Biochemist: What is the target?

Structural biologist: A DUF4178 domain-containing protein from Bacteroidota, possibly just one domain of it. The site spans several strands and nearby loops, mixing aromatic and acidic side chains.

Biochemist: The target sequence is: MKGEEIIGSCIGKPLYGGKIQSFVLNGELIDKINVTFLKFDKWIRIVSTDEITTVEHEDNSFDKINSYGDDEFFYPIEKIEIDFSDFKKYKGKELLKWKELVWKNDNKMSFGINLYFENDLNLIIHNETIPDNNNKYIFENNLPKDLIEK

The starting binder, a 70-residue minibinder, is: MNPEEEELAEELIEKYIFQGKLEELFKRNGLEDDGDIREELIEEALAADDPEEALFILKRYLKRISRRRR

In silico complex, binder last:
Amino acid sequence: MKGEEIIGSCIGKPLYGGKIQSFVLNGELIDKINVTFLKFDKWIRIVSTDEITTVEHEDNSFDKINSYGDDEFFYPIEKIEIDFSDFKKYKGKELLKWKELVWKNDNKMSFGINLYFENDLNLIIHNETIPDNNNKYIFENNLPKDLIEK
Amino acid sequence: MNPEEEELAEELIEKYIFQGKLEELFKRNGLEDDGDIREELIEEALAADDPEEALFILKRYLKRISRRRR
């Protein structure tokens, strides 16, 4: 995993909100959860792809991030709770710890992260490489099949 | 896939694989020298049995590219 220091700096801080960046190709939505943004004291960017999970600071404005697309490759950004209403219960909750999600048969292959919040809330962000290579949310402490915490 | 969807898939494969749109996408995302992903995509798409499968492969790879944009 890349960015352990960055997600580690969020421990003890409340989650203020979140946004998703989707990917639209020629007017067709092909990836709903392409990139996840979470706001603690600062925005962080979380992505799982190519068997690696990466957390980075996101210092650019969302207006600037939206300017990266064109009419063929569009990257709309919306509040997570618009399509995932379960996300609302995490707002104002403190991050307590995190665990990387890795494949049980090769712990170097990373497919996501499990975020532990106060009040026994978990937010899992993980990549299902097969069939569609889509990212998913799980709003409870229930690990995806064949993934373990590292 | 119906015939209209198959024709659209063929058009998209021609555009992205054979007419250089994929190369343009790589440049826009700062990946102009990342030949491994591009070659992998082309090999898998050319091995596809029909245009529907080739389009599915293309979409999976474009998701990977869109996530690396930075």
């Amino acid at each position: 995993m890349k960015g352990e220091e960055i997600i580690g700096s969020c421990i003890g801080k409340p989650l203020y909100g979140g946004k998703i960046q989707s990917f639209v190709l020629n007017g067709e939505l092909i990836d709903k959860i392409n990139v996840t943004f979470l706001k603690f004291d600062k925005w962080i960017r979380i992505v799982s792809t190519d068997e690696i999970t990466t957390v980075e600071h996101e210092d650019n404005s969302f207006d600037k991030i939206n300017s990266y697309g064109d009419d063929e490759f569009f990257y709309p950004i919306e509040k997570i709770e618009i399509d995932f209403s379960d996300f609302k219960k995490y707002k104002g909750k403190e991050l307590l710890k995190w665990k990387e999600l890795v494949w049980k048969n090769d712990n170097k292959m990373s497919f996501g992260i499990n975020l532990y919040f106060e009040n026994d809330l978990n937010l899992i962000i993980h990549n299902e490489t097969i069939p569609d290579n889509n990212n998913k949310y799980i709003f409870e402490n229930n690990l995806p099949k064949d993934l373990i915490e590292k | 896939m119906n015939p209209e969807e198959e024709e659209l898939a063929e058009e998209l494969i021609e555009k992205y694989i054979f007419q250089g749109k994929l190369e343009e996408l790589f440049k826009r995302n700062g990946l102009e020298d990342d030949g491994d992903i591009r070659e992998e995509l082309i090999e898998e798409a050319l091995a596809a049995d029909d245009p529907e499968e080739a389009l599915f492969i293309l979409k999976r790879y474009l998701k990977r590219i869109s996530r690396r944009r930075r």

Structural biologist: All structures and outcomes here are computed, with none confirmed by experiment. Edits are always to the binder, and each round is compared with the baseline, the best design so far.

Biochemist: Is Arg67→Ala with Arg70→Gly a predicted upgrade?

Structural biologist: No, a downgrade, with no reliable placement on the target. Arg70 only grazes the target, but Arg67 in helix 4 pairs with target Asp31 and hydrogen-bonds to Asn34 and Asn133. Losing that reach is the likelier cost.

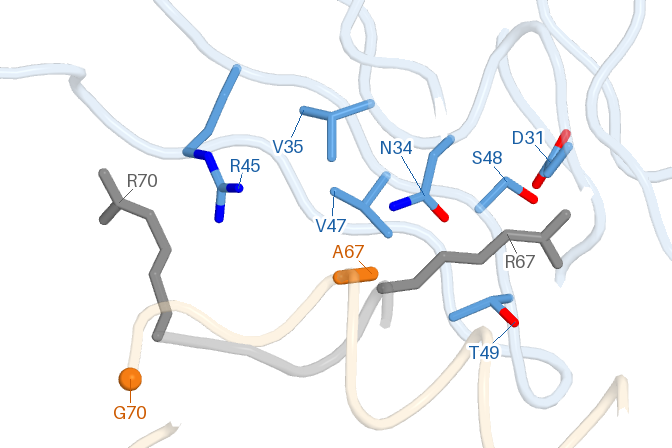
Arg67→Ala and Arg70→Gly near target Asp31, Asn34 and Arg45, with old side chains gray, new ones orange and target residues blue. Each close-up shows one of several predicted models, with close polar atoms joined by dashes; some don't hold up in repeat predictions, and the text doesn't count them.

Biochemist: Does Lys63→Ser with Arg67→Tyr strengthen predicted binding?

Structural biologist: No, it weakens, and the docking becomes uncertain. Lys63 hydrogen-bonds to the target's Ile30 and Asp132 backbones. Both edits remove positive charge near acidic residues, so either could be responsible.

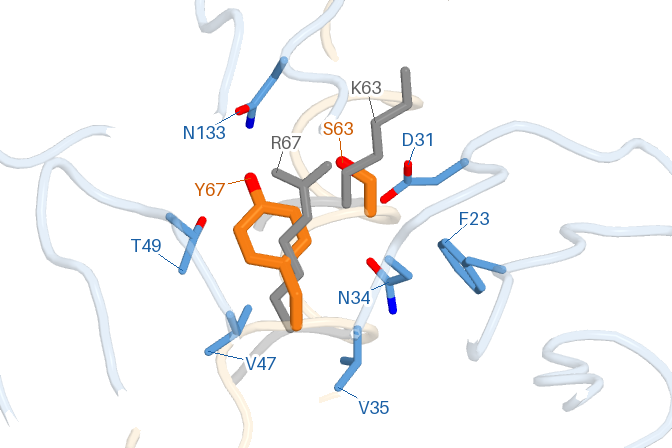
Lys63→Ser and Arg67→Tyr, overlaid on the earlier pose, near target Asp31 and Asn34.

Biochemist: Is Lys59→Arg predicted to bind worse?

Structural biologist: Yes, and no dependable pose emerges. Lys59 in helix 4 pairs with target Glu28 and rests against Ile30. Arginine keeps the charge, so its bulkier tip may be the difficulty.

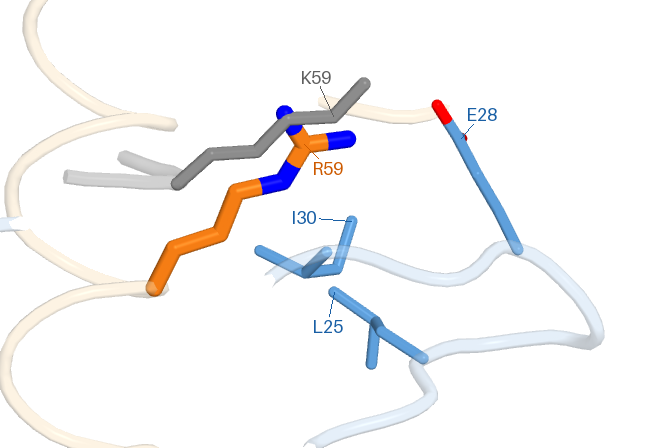
Lys59→Arg beside target Leu25, Glu28 and Ile30.

Biochemist: Is Arg67→Met with Arg69→Met an upgrade in the model?

Structural biologist: No, a downgrade, again without a trustworthy pose. Arg69, in the tail, merely brushes target Arg45. Methionine could mimic Arg67's nonpolar contact with target Val47, but not its salt bridge.

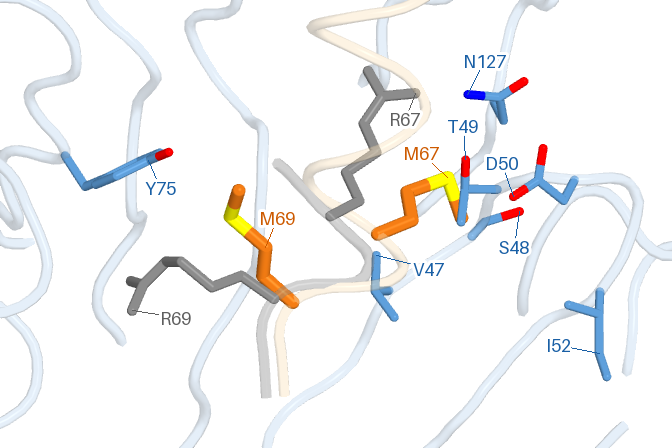
Arg67→Met and Arg69→Met, overlaid on the earlier pose, near target Val47, Thr49 and Tyr75.

Biochemist: Does Lys59→Arg with Leu62→Gln strengthen modelled binding?

Structural biologist: No, it weakens, leaving the placement unresolved. Leu62 in helix 4 lies against target Phe23, Leu25 and Phe73. Glutamine brings polarity there, but Lys59→Arg already hurts alone, so its share is unclear.

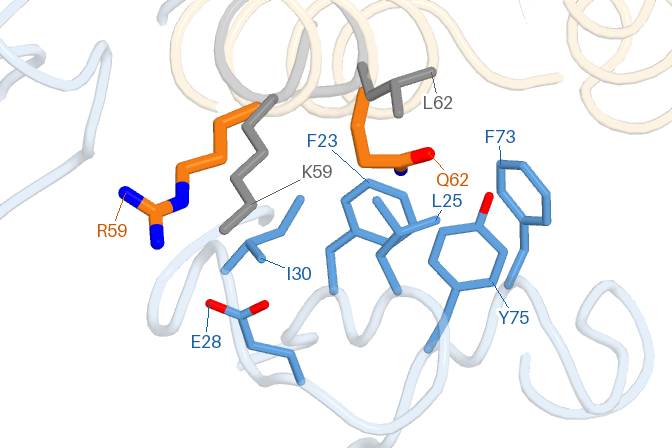
Lys59→Arg and Leu62→Gln, overlaid on the earlier pose, near target Phe23, Glu28 and Phe73.

Biochemist: Is Arg64→Met with Arg69→Leu expected to bind worse?

Structural biologist: Yes, with no convincing pose. Methionine cannot keep Arg64's salt bridge to target Asp50, and leucine removes another positive charge. Their effects cannot be separated.

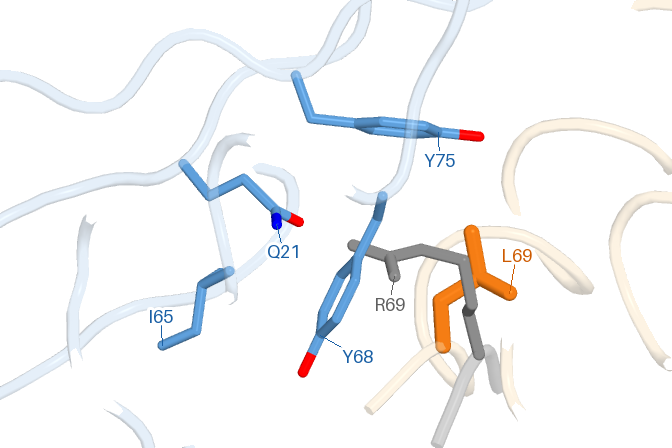
Arg69→Leu near target Gln21, Tyr68 and Tyr75.

Biochemist: Is Leu25→Ile with Ser66→Tyr a predicted upgrade?

Structural biologist: No, a downgrade, and the docking is unsettled. Binder Leu25 in helix 2 touches target Phe73. Ser66 in helix 4 nestles against target Phe23 and Tyr75 and hydrogen-bonds to Asn34, where tyrosine may not fit.

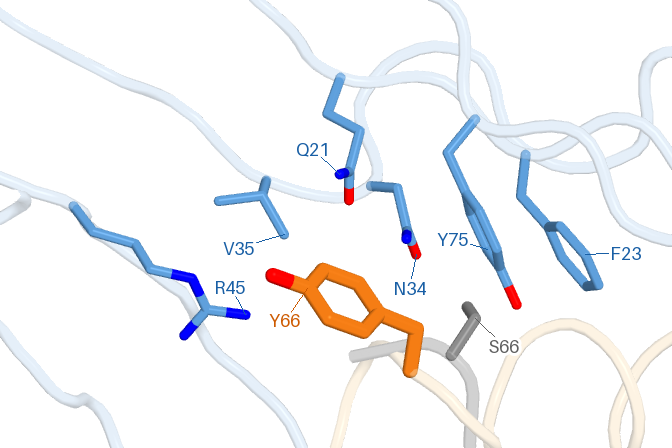
Ser66→Tyr, overlaid on the earlier pose, near target Phe23, Asn34 and Tyr75.

Biochemist: Does Glu5→Lys with Ser66→Gly strengthen predicted binding?

Structural biologist: Yes, greatly, and both enter the baseline. Position 5 in helix 1 has no lasting target contact either way. Gly66 trades serine's contacts for a backbone hydrogen bond to target Gln21, while binder Leu12 and Lys15 reach target Asn26. Glycine may allow a closer approach, though the charge reversal could also contribute.

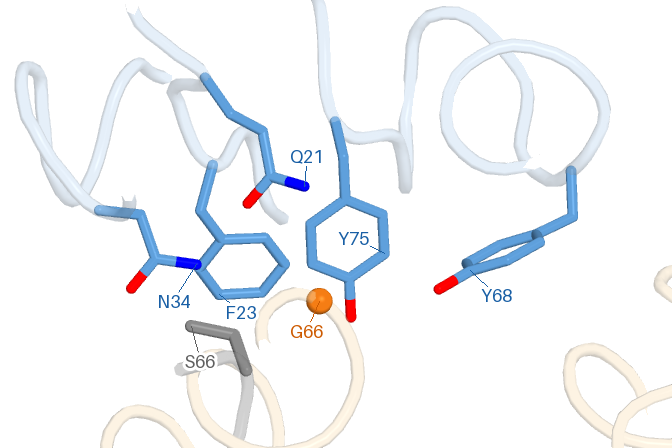
Ser66→Gly near target Gln21, Phe23 and Tyr75.

Biochemist: Is Leu62→Gly predicted to bind worse?

Structural biologist: No, far better, so it is kept. Leucine's hydrophobic contacts vanish, but the backbone hydrogen bond to target Tyr75 survives. The binder shifts, bringing its Leu8 onto target Asn26 and its Leu12 onto target Leu25 and Glu72. Leu62 may have obstructed this seating.

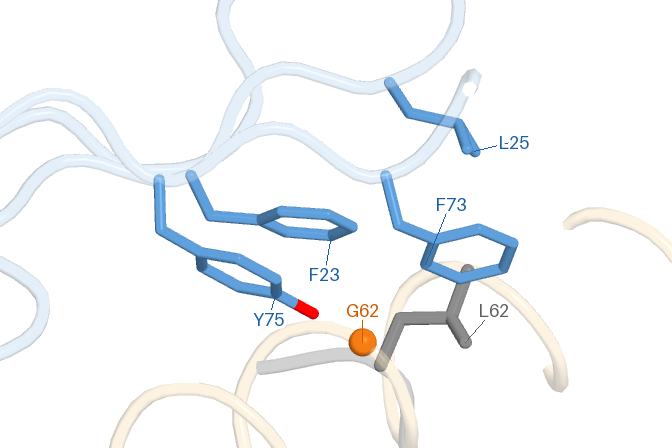
Leu62→Gly beside target Phe23, Leu25, Phe73 and Tyr75.

Biochemist: Is Ile13→Val with Leu58→Phe a modelled upgrade?

Structural biologist: Yes, and both carry forward. Position 13 makes no persistent target contact. Leu58 in helix 4 rests on target Phe73, whereas Phe58 only skims Phe23 and Phe73. The contacts don't explain the gain.

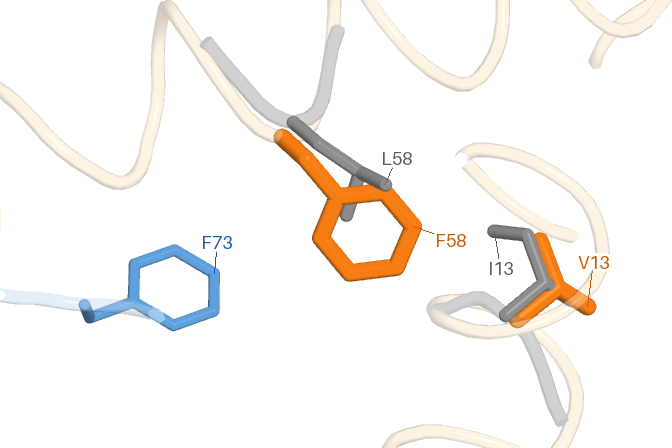
Ile13→Val and Leu58→Phe, with target Phe73.

Biochemist: Does Arg64→Lys strengthen predicted binding?

Structural biologist: No, it stays about the same, and the baseline stands. Arg64 now lacks a stable partner, while lysine pairs with target Asp50. Exposed salt bridges often add little, because water competes for both charges.

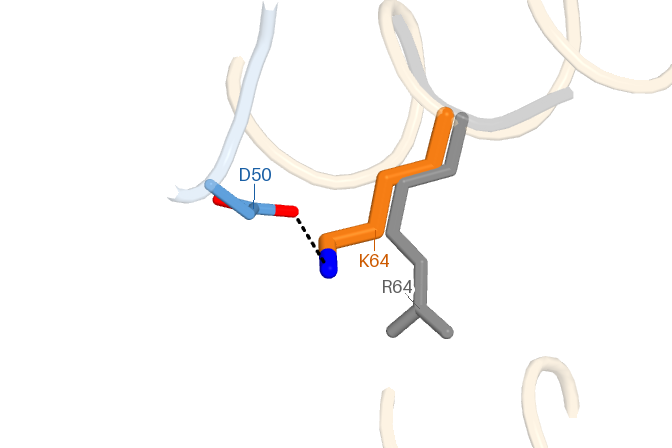
Arg64→Lys beside target Asp50.

Biochemist: Is Tyr16→Trp with Phe58→Arg expected to bind worse?

Structural biologist: Yes, far worse. Tyr16 in helix 1 hydrogen-bonds to target Glu72 and leans on Phe73, while tryptophan holds neither. Arg58 pairs with Glu72 instead, but the binder shifts, and its Leu8 and Leu12 lose their contacts.

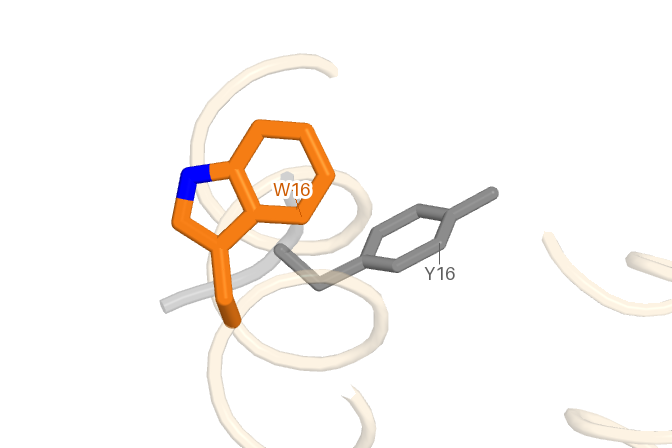
Tyr16→Trp, with the old binder overlaid on the new pose and no target residue close enough to draw.

Biochemist: Is Gly66→Met with Arg67→Lys a predicted upgrade?

Structural biologist: No, a large downgrade. Met66 touches target Gln21, Tyr68 and Tyr75 but loses glycine's bond to Gln21. Lys67 keeps arginine's contacts with target Val47 and Thr49 and pairs with Asp31. Yet the pose moves, and binder Arg28 leaves target Tyr68 and Asp71. Bulk at 66 is a plausible cause.

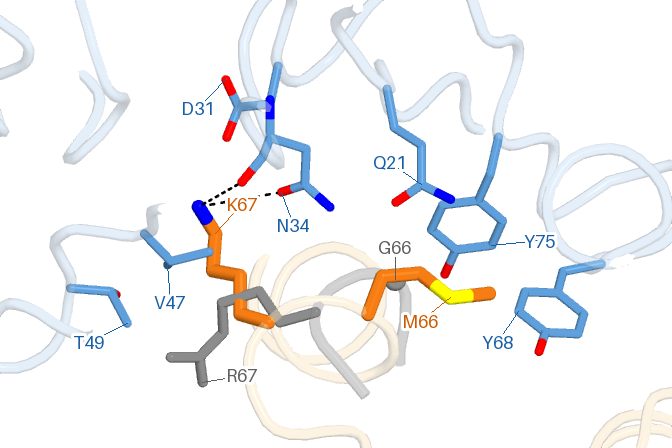
Gly66→Met and Arg67→Lys near target Gln21, Asp31 and Tyr75.

Biochemist: Does Arg69→Asn strengthen modelled binding?

Structural biologist: No, it weakens. Arg69 now lies against target Tyr75, while the shorter asparagine just brushes Asp50. A long, positive side chain probably suits that ring better.

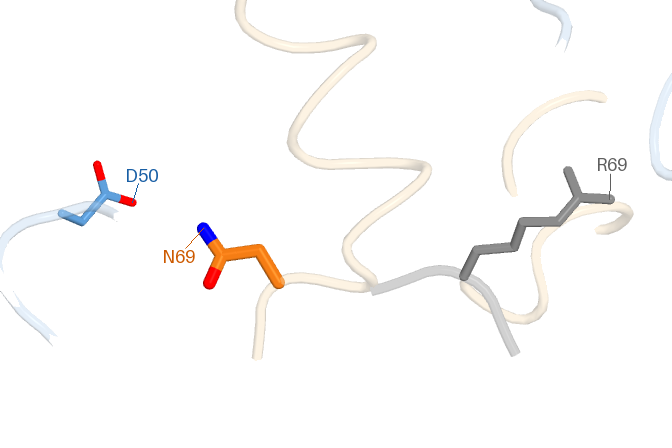
Arg69→Asn near target Asp50, with the old binder overlaid on the new pose.

Biochemist: Is Lys15→Arg with Ile65→Phe predicted to bind worse?

Structural biologist: Yes. Arg15 in helix 1 keeps the salt bridge to target Glu72 but loses lysine's bond to the Asp70 backbone. Phe65, like isoleucine, touches target Tyr75, but binder Arg69 loses that ring, perhaps crowded out.

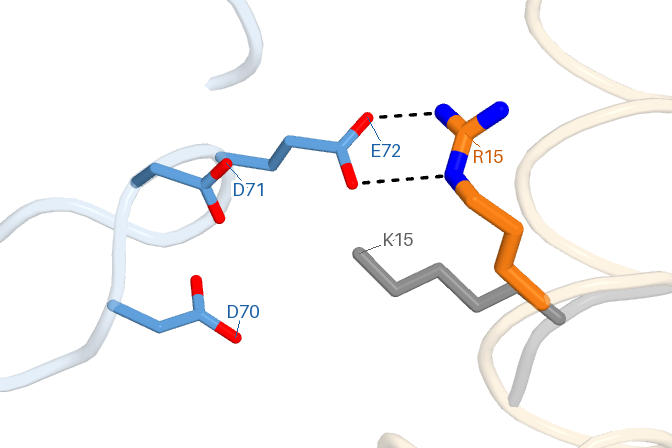
Lys15→Arg beside target Asp70, Asp71 and Glu72.

Biochemist: Is Glu24→Asp with Arg64→Lys an expected upgrade?

Structural biologist: No, a sideways move, and neither is kept. Position 24 in helix 2 has no regular target partner before or after, and Lys64 again reaches target Asp50 without evident benefit.

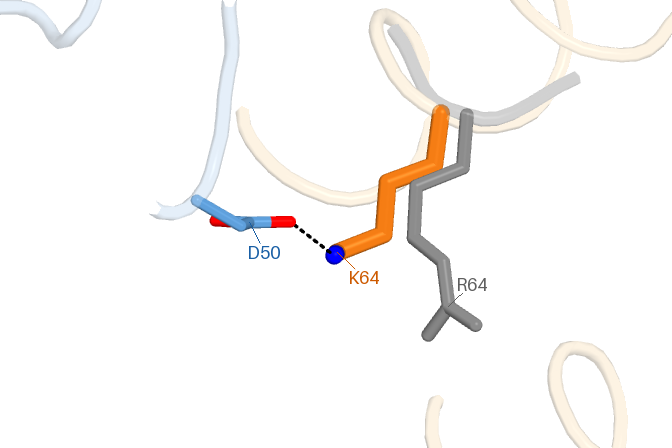
Arg64→Lys next to target Asp50.

Biochemist: Does Gly62→Asp with Arg68→Ile strengthen predicted binding?

Structural biologist: No, it becomes far weaker, with no credible pose. Arg68 only grazes target Arg45, whereas Gly62 bonds to target Tyr75 through its backbone. Aspartate probably intrudes most, adding bulk and charge against an aromatic patch.

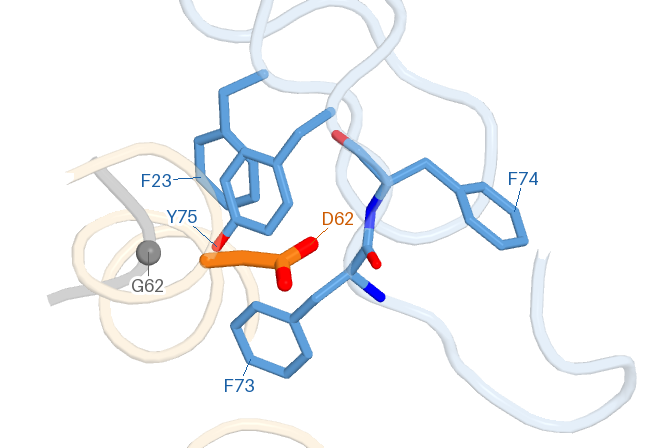
Gly62→Asp, overlaid on the earlier pose, near target Phe23, Phe73 and Tyr75.

Biochemist: Is Leu8→Tyr with Leu25→Trp worse for modelled binding?

Structural biologist: Yes. Tyr8 keeps leucine's contact with target Asn26. Trp25 extends beyond target Phe73 to Ile65, Asp71 and Tyr75, while binder Arg69 loses Tyr75. The larger ring may simply displace a useful contact.

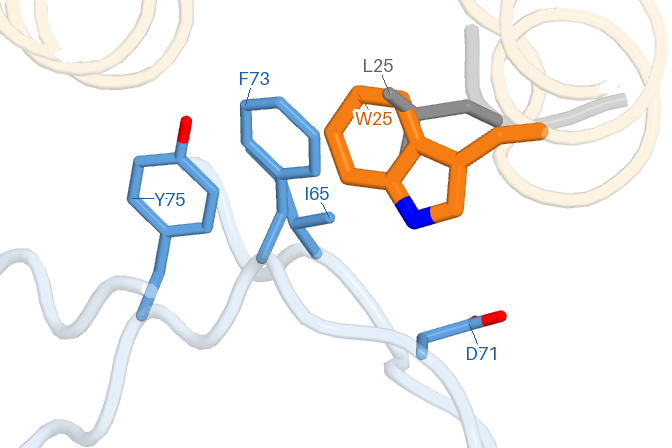
Leu25→Trp among target Ile65, Asp71, Phe73 and Tyr75.

Biochemist: Is Tyr16→Leu a predicted upgrade?

Structural biologist: No, a large downgrade. Leucine still touches target Glu72 and Phe73 but loses the hydrogen bond to Glu72. The binder shifts, and its Leu8 and Leu12 let go. Tyrosine's particular shape and hydroxyl seem to set the pose.

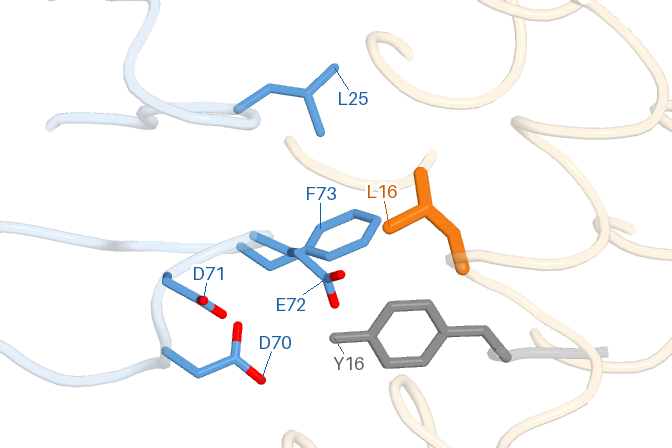
Tyr16→Leu near target Leu25, Glu72 and Phe73.

Biochemist: Which design comes out best?

Structural biologist: The one carrying Glu5→Lys, Ile13→Val, Leu58→Phe, Leu62→Gly and Ser66→Gly. Its interface is confidently modelled, and its predicted binding is far better than the start's.

Its sequence is: MNPEKEELAEELVEKYIFQGKLEELFKRNGLEDDGDIREELIEEALAADDPEEALFIFKRYGKRIGRRRR

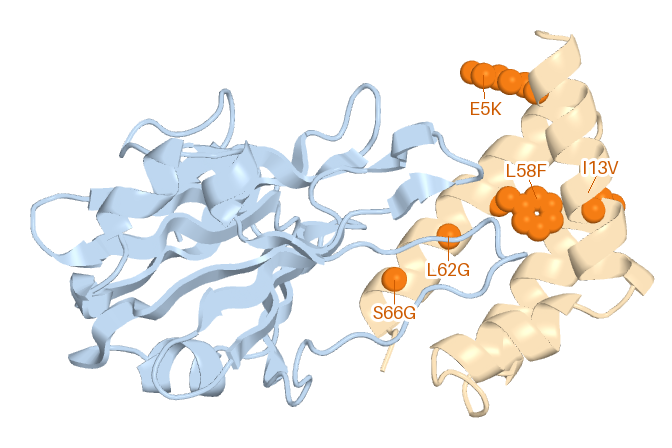
The final complex, with the target pale blue, the binder pale orange and side chains differing from the start as orange spheres.

Biochemist: What does this target want from a binder?

Structural biologist: The predictions favor glycine at binder positions 62 and 66, whose backbones bond to target Tyr75 and Gln21, although only the effect at 62 is isolated. Around them, they favor long, positive side chains: Lys59 at target Ile30, Lys63 at Asp31, Arg67 across Val35, Val47 and Thr49, and Arg69 on Tyr75.

At the target's acidic, aromatic loop, they favor binder Tyr16 against Glu72 and Phe73, Lys15 at Asp70 and Glu72, and Arg28 at Tyr68 and Asp71. Medium-sized aliphatic residues at binder positions 8, 12, 25 and 65 complete the interface.

They argue against bulk at 62 or 66, replacing Tyr16, and assuming lysine and arginine are interchangeable. Extra salt bridges or larger contacts do not by themselves improve predicted binding, especially when helix 1 loses its seating.